Tuning a nanobody against a CheW-like protein

The target is a CheW-like domain-containing protein from Heyndrickxia, possibly just one domain of it, and the binder is a 125-residue nanobody.

Target sequence: MKSNYVIFRVGDNDFGIEIQYVISIEKVTEITCLPQMPDYIKGITNLRGQMKGVIDAATLLFNQSIEIDESTRFLLLDIHQSDIALMVSKTNEILSIDEEEIKPIDSINATSEIFKGVALIDNRMISILNIEKLLSTLDALETVSAVHLG

Starting nanobody: DVQLVESGGGSVQAGGSLRLSCAASGKTFEILTMGWFRQAPGKEREGVAAGQIYKDKTYYADSVKGRFTVSLDNAENTVYLQMNSLKPEDTALYYCAAGNSLGLSKHWFSGVDYWGQGTQVTVSS

Co-folded model of the target and the binder:
Amino acid sequence: MKSNYVIFRVGDNDFGIEIQYVISIEKVTEITCLPQMPDYIKGITNLRGQMKGVIDAATLLFNQSIEIDESTRFLLLDIHQSDIALMVSKTNEILSIDEEEIKPIDSINATSEIFKGVALIDNRMISILNIEKLLSTLDALETVSAVHLG
Amino acid sequence: DVQLVESGGGSVQAGGSLRLSCAASGKTFEILTMGWFRQAPGKEREGVAAGQIYKDKTYYADSVKGRFTVSLDNAENTVYLQMNSLKPEDTALYYCAAGNSLGLSKHWFSGVDYWGQGTQVTVSS
Repeated sequence: MKSNYVIFRVGDNDFGIEIQYVISIEKVTEITCLPQMPDYIKGITNLRGQMKGVIDAATLLFNQSIEIDESTRFLLLDIHQSDIALMVSKTNEILSIDEEEIKPIDSINATSEIFKGVALIDNRMISILNIEKLLSTLDALETVSAVHLG
Repeated sequence: DVQLVESGGGSVQAGGSLRLSCAASGKTFEILTMGWFRQAPGKEREGVAAGQIYKDKTYYADSVKGRFTVSLDNAENTVYLQMNSLKPEDTALYYCAAGNSLGLSKHWFSGVDYWGQGTQVTVSS
């Protein structure tokens, strides 16, 4: 069974999420920082007239920061009433990947829960995220979703 | 960074058929929806038909259902509009449209990010 995945880069690493969780792929817009939030919460931004919380994917996955440039993108996510934009270094492509090509990570610690597996496509290793699980582990998302900004 | 080029417009007698095509070039991998709008003289632009590139989901205006078919060729980044059983009221300037959003509107794009220049379709009675 094949599904479409948005393939994106965070630093030097390739990741994929199922396209069903992606509402839009946006160029970066001005981010307003929120004080006293976890480091992975970059702030809030206005996307198409709606305020969205911004998660820096490099901070979330590697405790680093994305340097914003012309290739930086927001992936607007549609998960559990959370209006979250995931900021990534760039979007590369959309690939159809067979579930059989995704090799699970069976004997790893708690970090394996956020990965569906790894796919090897054209000699590239693509880490397929379980994006619903990843976001469910973030305590601050309830705070960001509860912010009433207009 | 994305350009849309329409072709296939022209004149036809009522009851005839035309096929429009629109090729996208540039940074196209972020385009998630493509489709067609039209504008008749003295009228507001209206959506005609659209499709999601990576899903089998299409939308049609009620006035064209059963007569028009939208299709997409993802390998060529091209959307087509097959227009059958044409009527004089289909006379309009037809615009190709594309968006970076998926499935946000059951009838139209959630927002059009790119427009073509338009191709004229004229249906004589």

The site is mostly beta strand: target Asn4, Ile23 to Glu26, Arg73 and Thr91 to Ile94, plus helical Ile19 and loop residues Val22 and Arg48. Numbering is sequential along each chain, without an antibody scheme. All structures and effects on binding here come from computation, not experiment.

Initially, the nanobody's CDR1 rests Phe29 on target residues 91 to 93 and pairs Glu30 with target Arg73. CDR2 lays Tyr54 on target Asn4, Ile19 and Ile94. In CDR3, Asn100 and Leu102 make backbone hydrogen bonds to target Ile25 and Ile23, while Asp113 pairs with target Arg48. Each candidate adds mutations to the template, the best design so far, and is compared with it.

1. Y54F+N100R+L102W is predicted to weaken binding sharply. No reliable pose emerges, so the new contacts are unknown. Both CDR3 residues that bond to the target's backbone grow larger, which may crowd that pairing, though Tyr54 also loses its hydroxyl.

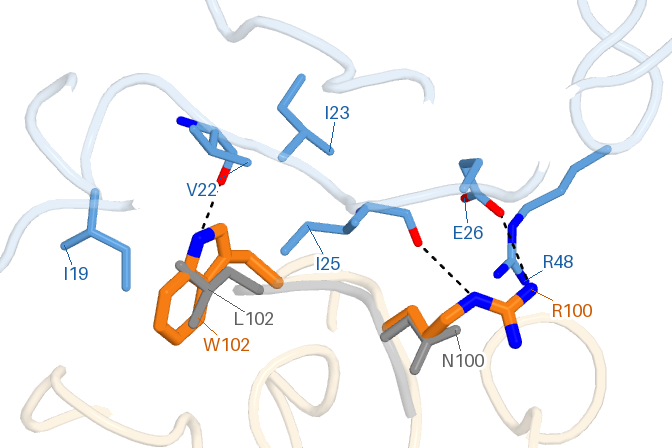
N100R and L102W near target Ile23, Ile25 and Arg48, with old side chains gray, new ones orange and target residues blue. Each close-up shows one of several predicted models, with close polar atoms joined by dashes; the description keeps to bonds found in a majority of the models.

2. G103E+S105D+G111R is predicted to strengthen binding, and becomes the template. Glu103 packs against target Ile23, where glycine had no stable contact, plausibly using the nonpolar stem of its side chain. Asp105 makes no lasting contact and Arg111 only grazes target Arg48, so the packing is the visible gain, although its contribution is not isolated.

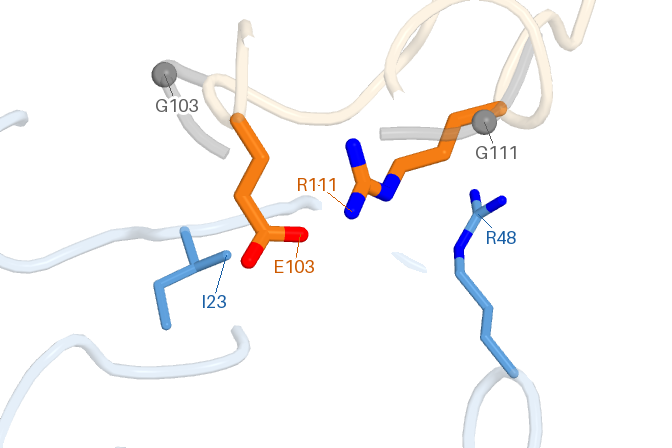
G103E and G111R with target Ile23 and Arg48.

3. With F29N+E30Y+N100L+L102M, predicted binding weakens. Tyr30 cannot keep the salt bridge to target Arg73, and Asn29 trades some packing for a hydrogen bond to the target's Asn92 backbone. Leu100 and Met102 preserve the backbone pairing, but leucine loses asparagine's extra hydrogen bonds to target Ile25 and Arg48. Lost polar contacts may explain the decline.

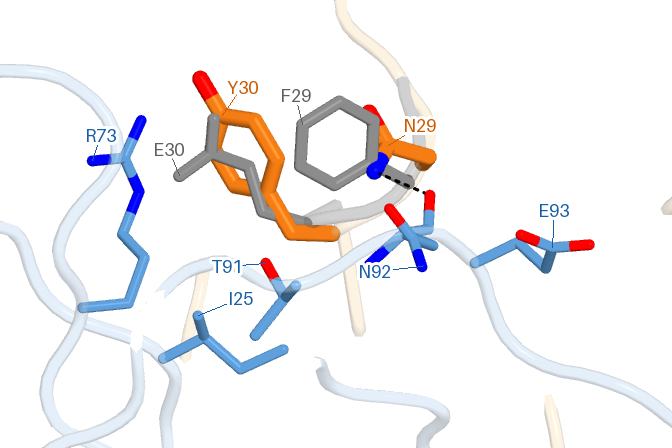
F29N and E30Y beside target Arg73 and Thr91 to Glu93.

4. L32I+N100R+L102F+D113E is predicted to weaken binding greatly. The complex has no dependable pose. Arginine at nanobody position 100 recurs from candidate 1, and might be too long, or unwelcome near the positive target Arg48. Three accompanying mutations keep that tentative.

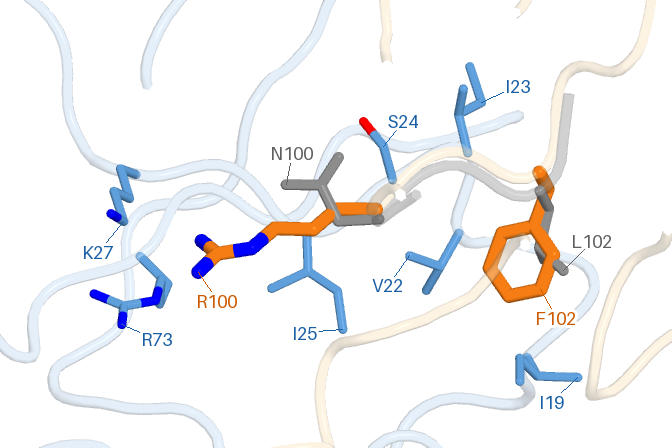
N100R and L102F near target Ile19 and Val22 to Ile25.

5. Weaker binding is predicted for F29V+E30D+Y54R. Val29 keeps the same packing partners, and Asp30 retains the salt bridge while hydrogen bonding to target Thr91. Arg54 gains a bond to the target's Ile94 backbone but leaves target Ile19, suggesting that a charged chain covers this hydrophobic patch less well than a ring.

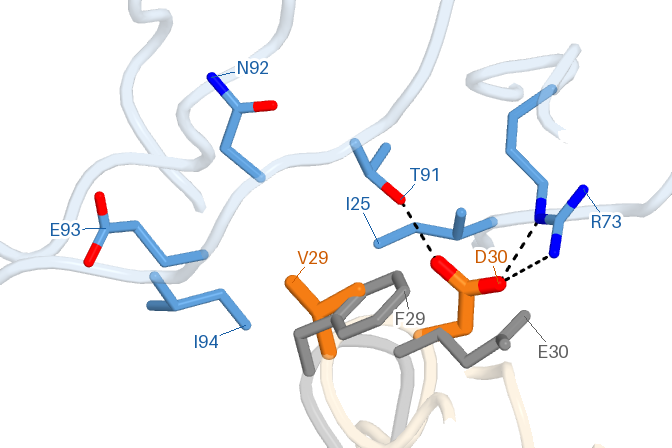
F29V and E30D with target Ile25, Arg73 and Thr91 to Ile94.

6. L32A+S101P+R111K+D113N is predicted to weaken binding severely, and yields no trustworthy pose. In the template, Ser101 hydrogen bonds to the target's Ile23 backbone. Proline has neither a hydroxyl nor a backbone NH and could distort this stretch, while Asn113 removes the charge that paired with target Arg48.

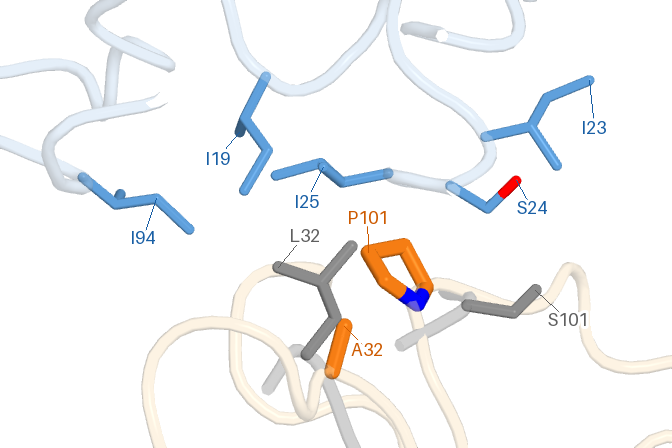
S101P and L32A near target Ile19, Ile23 to Ile25 and Ile94.

7. E30D+S101Y+R111Y is also predicted to weaken binding. Asp30 keeps its salt bridge, and Tyr111 merely brushes target Arg48. Tyr101 packs on target Ile23, Ser24 and Arg48, but serine's hydrogen bond disappears, as does the Glu103 contact with target Ile23. The ring may displace more than it contributes.

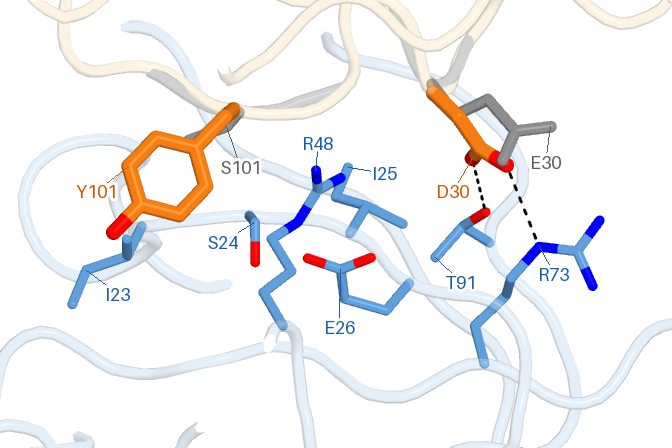
E30D and S101Y with target Ile23, Ser24, Arg48 and Arg73.

8. For F29L+E30Y+N100M, the prediction is much weaker binding. The binder's placement is uncertain, but the chemistry echoes candidate 3: no acid at position 30 for target Arg73, and a larger, nonpolar side chain at position 100.

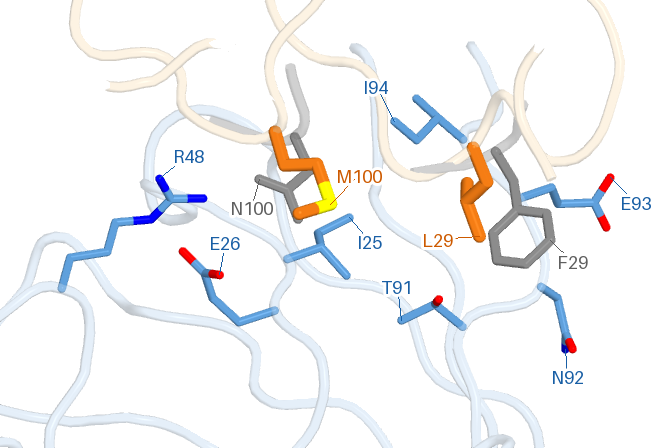
F29L and N100M near target Ile25, Arg48 and Thr91 to Glu93.

9. L32Y+Y54F+S101R is predicted to weaken binding drastically. Without a credible pose, the cause is open. Leu32 lies lightly against the target's isoleucine-rich surface, where tyrosine may not fit, and Arg101 replaces a small hydrogen-bonding residue with a long cation.

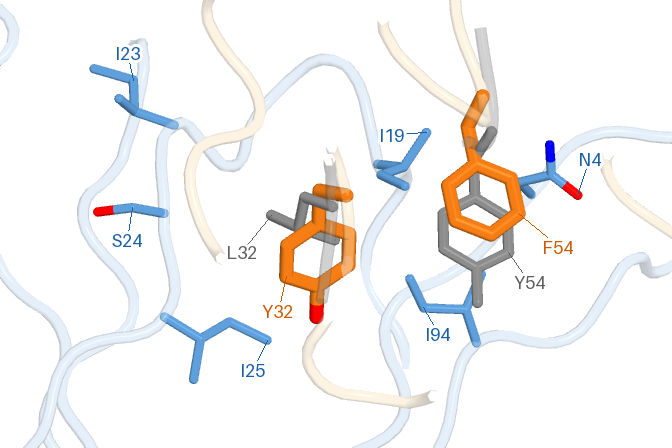
Y54F and L32Y near target Asn4, Ile19, Ile25 and Ile94.

10. F29L+L32I+L102Y is predicted to weaken binding. Leu29 no longer packs on target Thr91, and Ile32 loses faint contacts with target Ile19 and Ile25. Tyr102 keeps leucine's contacts, and Asn100 gains a hydrogen bond to target Glu26. The visible losses are thus in CDR1, although they are modest.

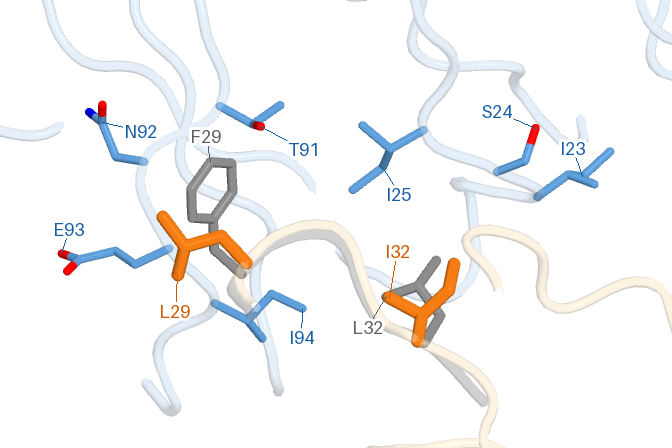
F29L and L32I with target Ile23 to Ile25 and Thr91 to Ile94.

11. A large loss of binding is predicted for F29N+Y54L+N100Y. No convincing complex forms in the model. Two aromatic contacts are altered at once, and another bulky residue lands at position 100, where the nanobody's backbone approaches target Ile25. Any of these could contribute.

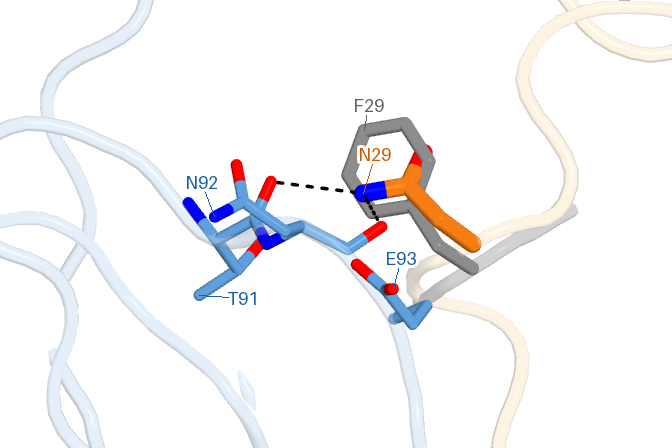
F29N beside target Thr91, Asn92 and Glu93.

12. F29Y+S101K+L102R+D113S is predicted to weaken binding substantially, again leaving the pose unresolved. CDR3 gains two positive charges and loses the acid facing target Arg48. Arginine also seems a poor substitute for Leu102, which packs on hydrophobic target Ile19.

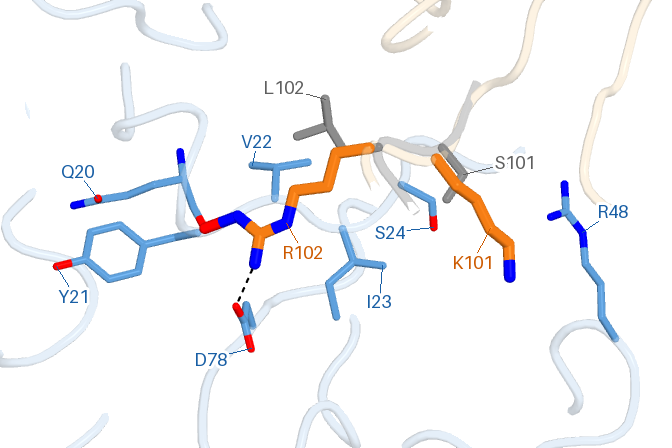
L102R and S101K near target Gln20 to Ser24, Arg48 and Asp78.

13. With T33M+L102F+W108G, predicted binding strengthens, and this candidate becomes the template. Phe102 keeps its backbone bond and packs on both target Ile19 and Ile23, a sensible match for a nonpolar ring. Leu32 settles onto target Ser24, and Arg111 forms a salt bridge with target Glu26, although it nears the like-charged target Arg48 and Asn100 loses one hydrogen bond. Met33 and Gly108 make no stable contact but could reshape the loops. L102F was also in candidate 4, so its context evidently matters.

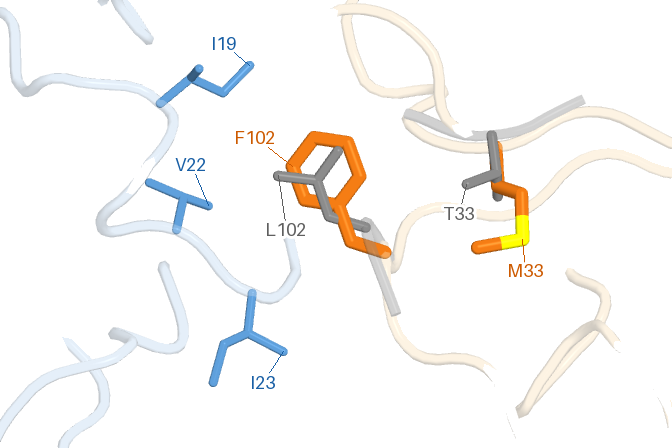
L102F and T33M with target Ile19, Val22 and Ile23.

14. K27S+F29S+Y54L+S101R is predicted to weaken binding markedly. No reliable pose remains. Removing Lys27 should ease repulsion from target Arg73, but any benefit is apparently outweighed, perhaps by losing the Tyr54 ring or by putting arginine where Ser101 sits against target Ser24.

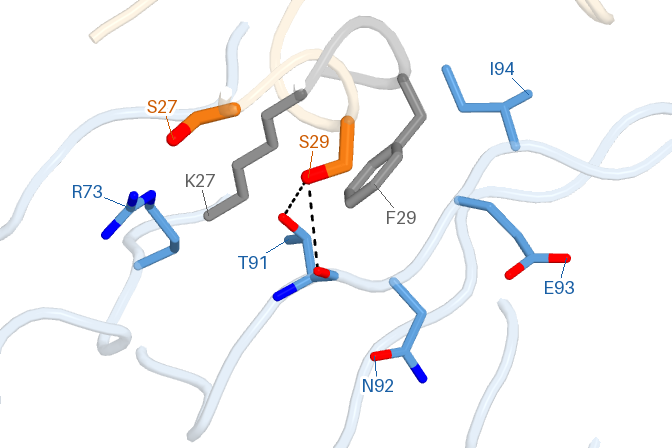
F29S and K27S near target Arg73 and Thr91 to Ile94.

15. F29A+I53L+N100S+L104V is predicted to strengthen binding and is carried forward as the template. Ser100 keeps the backbone pairing with target Ile25 and restores a second hydrogen bond to that backbone, suggesting that a small polar group fits well. Ala29 only skims the target, and Leu53 and Val104 make no lasting contact. Glu30 loses a hydrogen bond to target Thr91 and Phe102 its packing on target Ile23, so contacts explain the gain only partly.

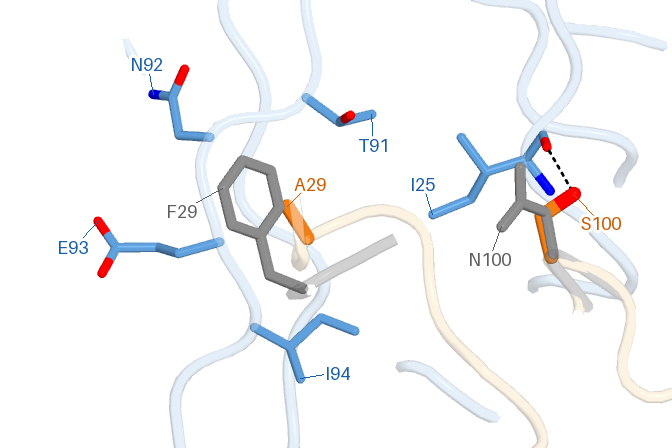
F29A and N100S with target Ile25 and Thr91 to Ile94.

16. A29I+L32I+Y54M+S100Y is predicted to weaken binding heavily. The pose cannot be established. Tyrosine replaces the compact Ser100, and the residues packing on target Ser24 and Ile25 (Leu32) and on target Ile19 and Ile94 (Tyr54) both change, so several supports may be disturbed together.

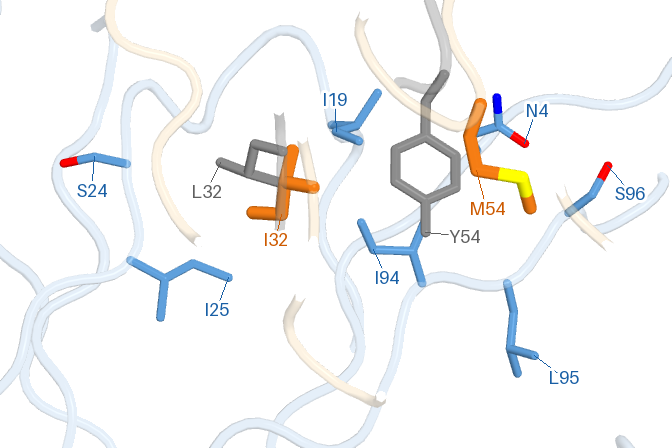
Y54M and L32I near target Asn4, Ile19, Ser24, Ile25 and Ile94.

The best design is candidate 15, which accumulates the mutations of candidates 2, 13 and 15. Its modelled interface is confident, and it is predicted to bind far more strongly than the starting nanobody.

Final nanobody: DVQLVESGGGSVQAGGSLRLSCAASGKTAEILMMGWFRQAPGKEREGVAAGQLYKDKTYYADSVKGRFTVSLDNAENTVYLQMNSLKPEDTALYYCAAGSSFEVDKHGFSRVDYWGQGTQVTVSS

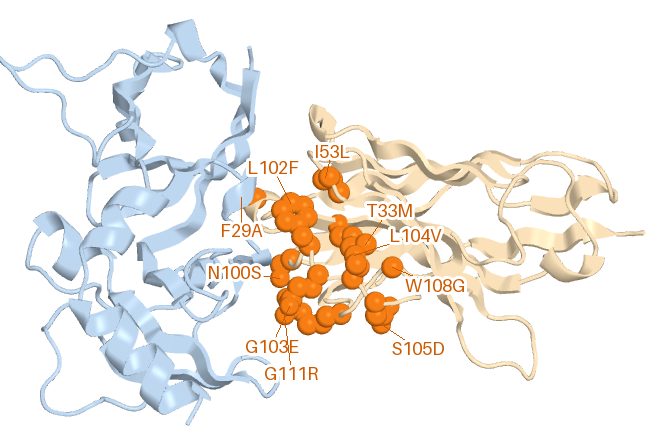
The final complex, with the target pale blue, the binder pale orange and side chains differing from the start as orange spheres.

The predictions favor a CDR3 that pairs its backbone with target Ile23 and Ile25. Nanobody position 100 suits a small polar residue, serine or asparagine, and position 101 its original serine. Position 102 suits a hydrophobe such as phenylalanine against target Ile19, with Glu103 lying on target Ile23 and Arg111 reaching target Glu26. Outside CDR3, the favored residues are Glu30 opposite target Arg73, Leu32 on target Ser24 and Ile25, and Tyr54 over target Asn4, Ile19 and Ile94. Position 29 can do without its ring, at least as alanine in the final combination.

The models argue against bulky residues at nanobody positions 100 and 101, proline at 101, and replacing Glu30, Leu32 or Tyr54. Changes to Asp113 also appear only in poor candidates, although its salt bridge is not among the final contacts. Because every candidate combines mutations, these preferences are inferred from patterns and none is established for a single residue.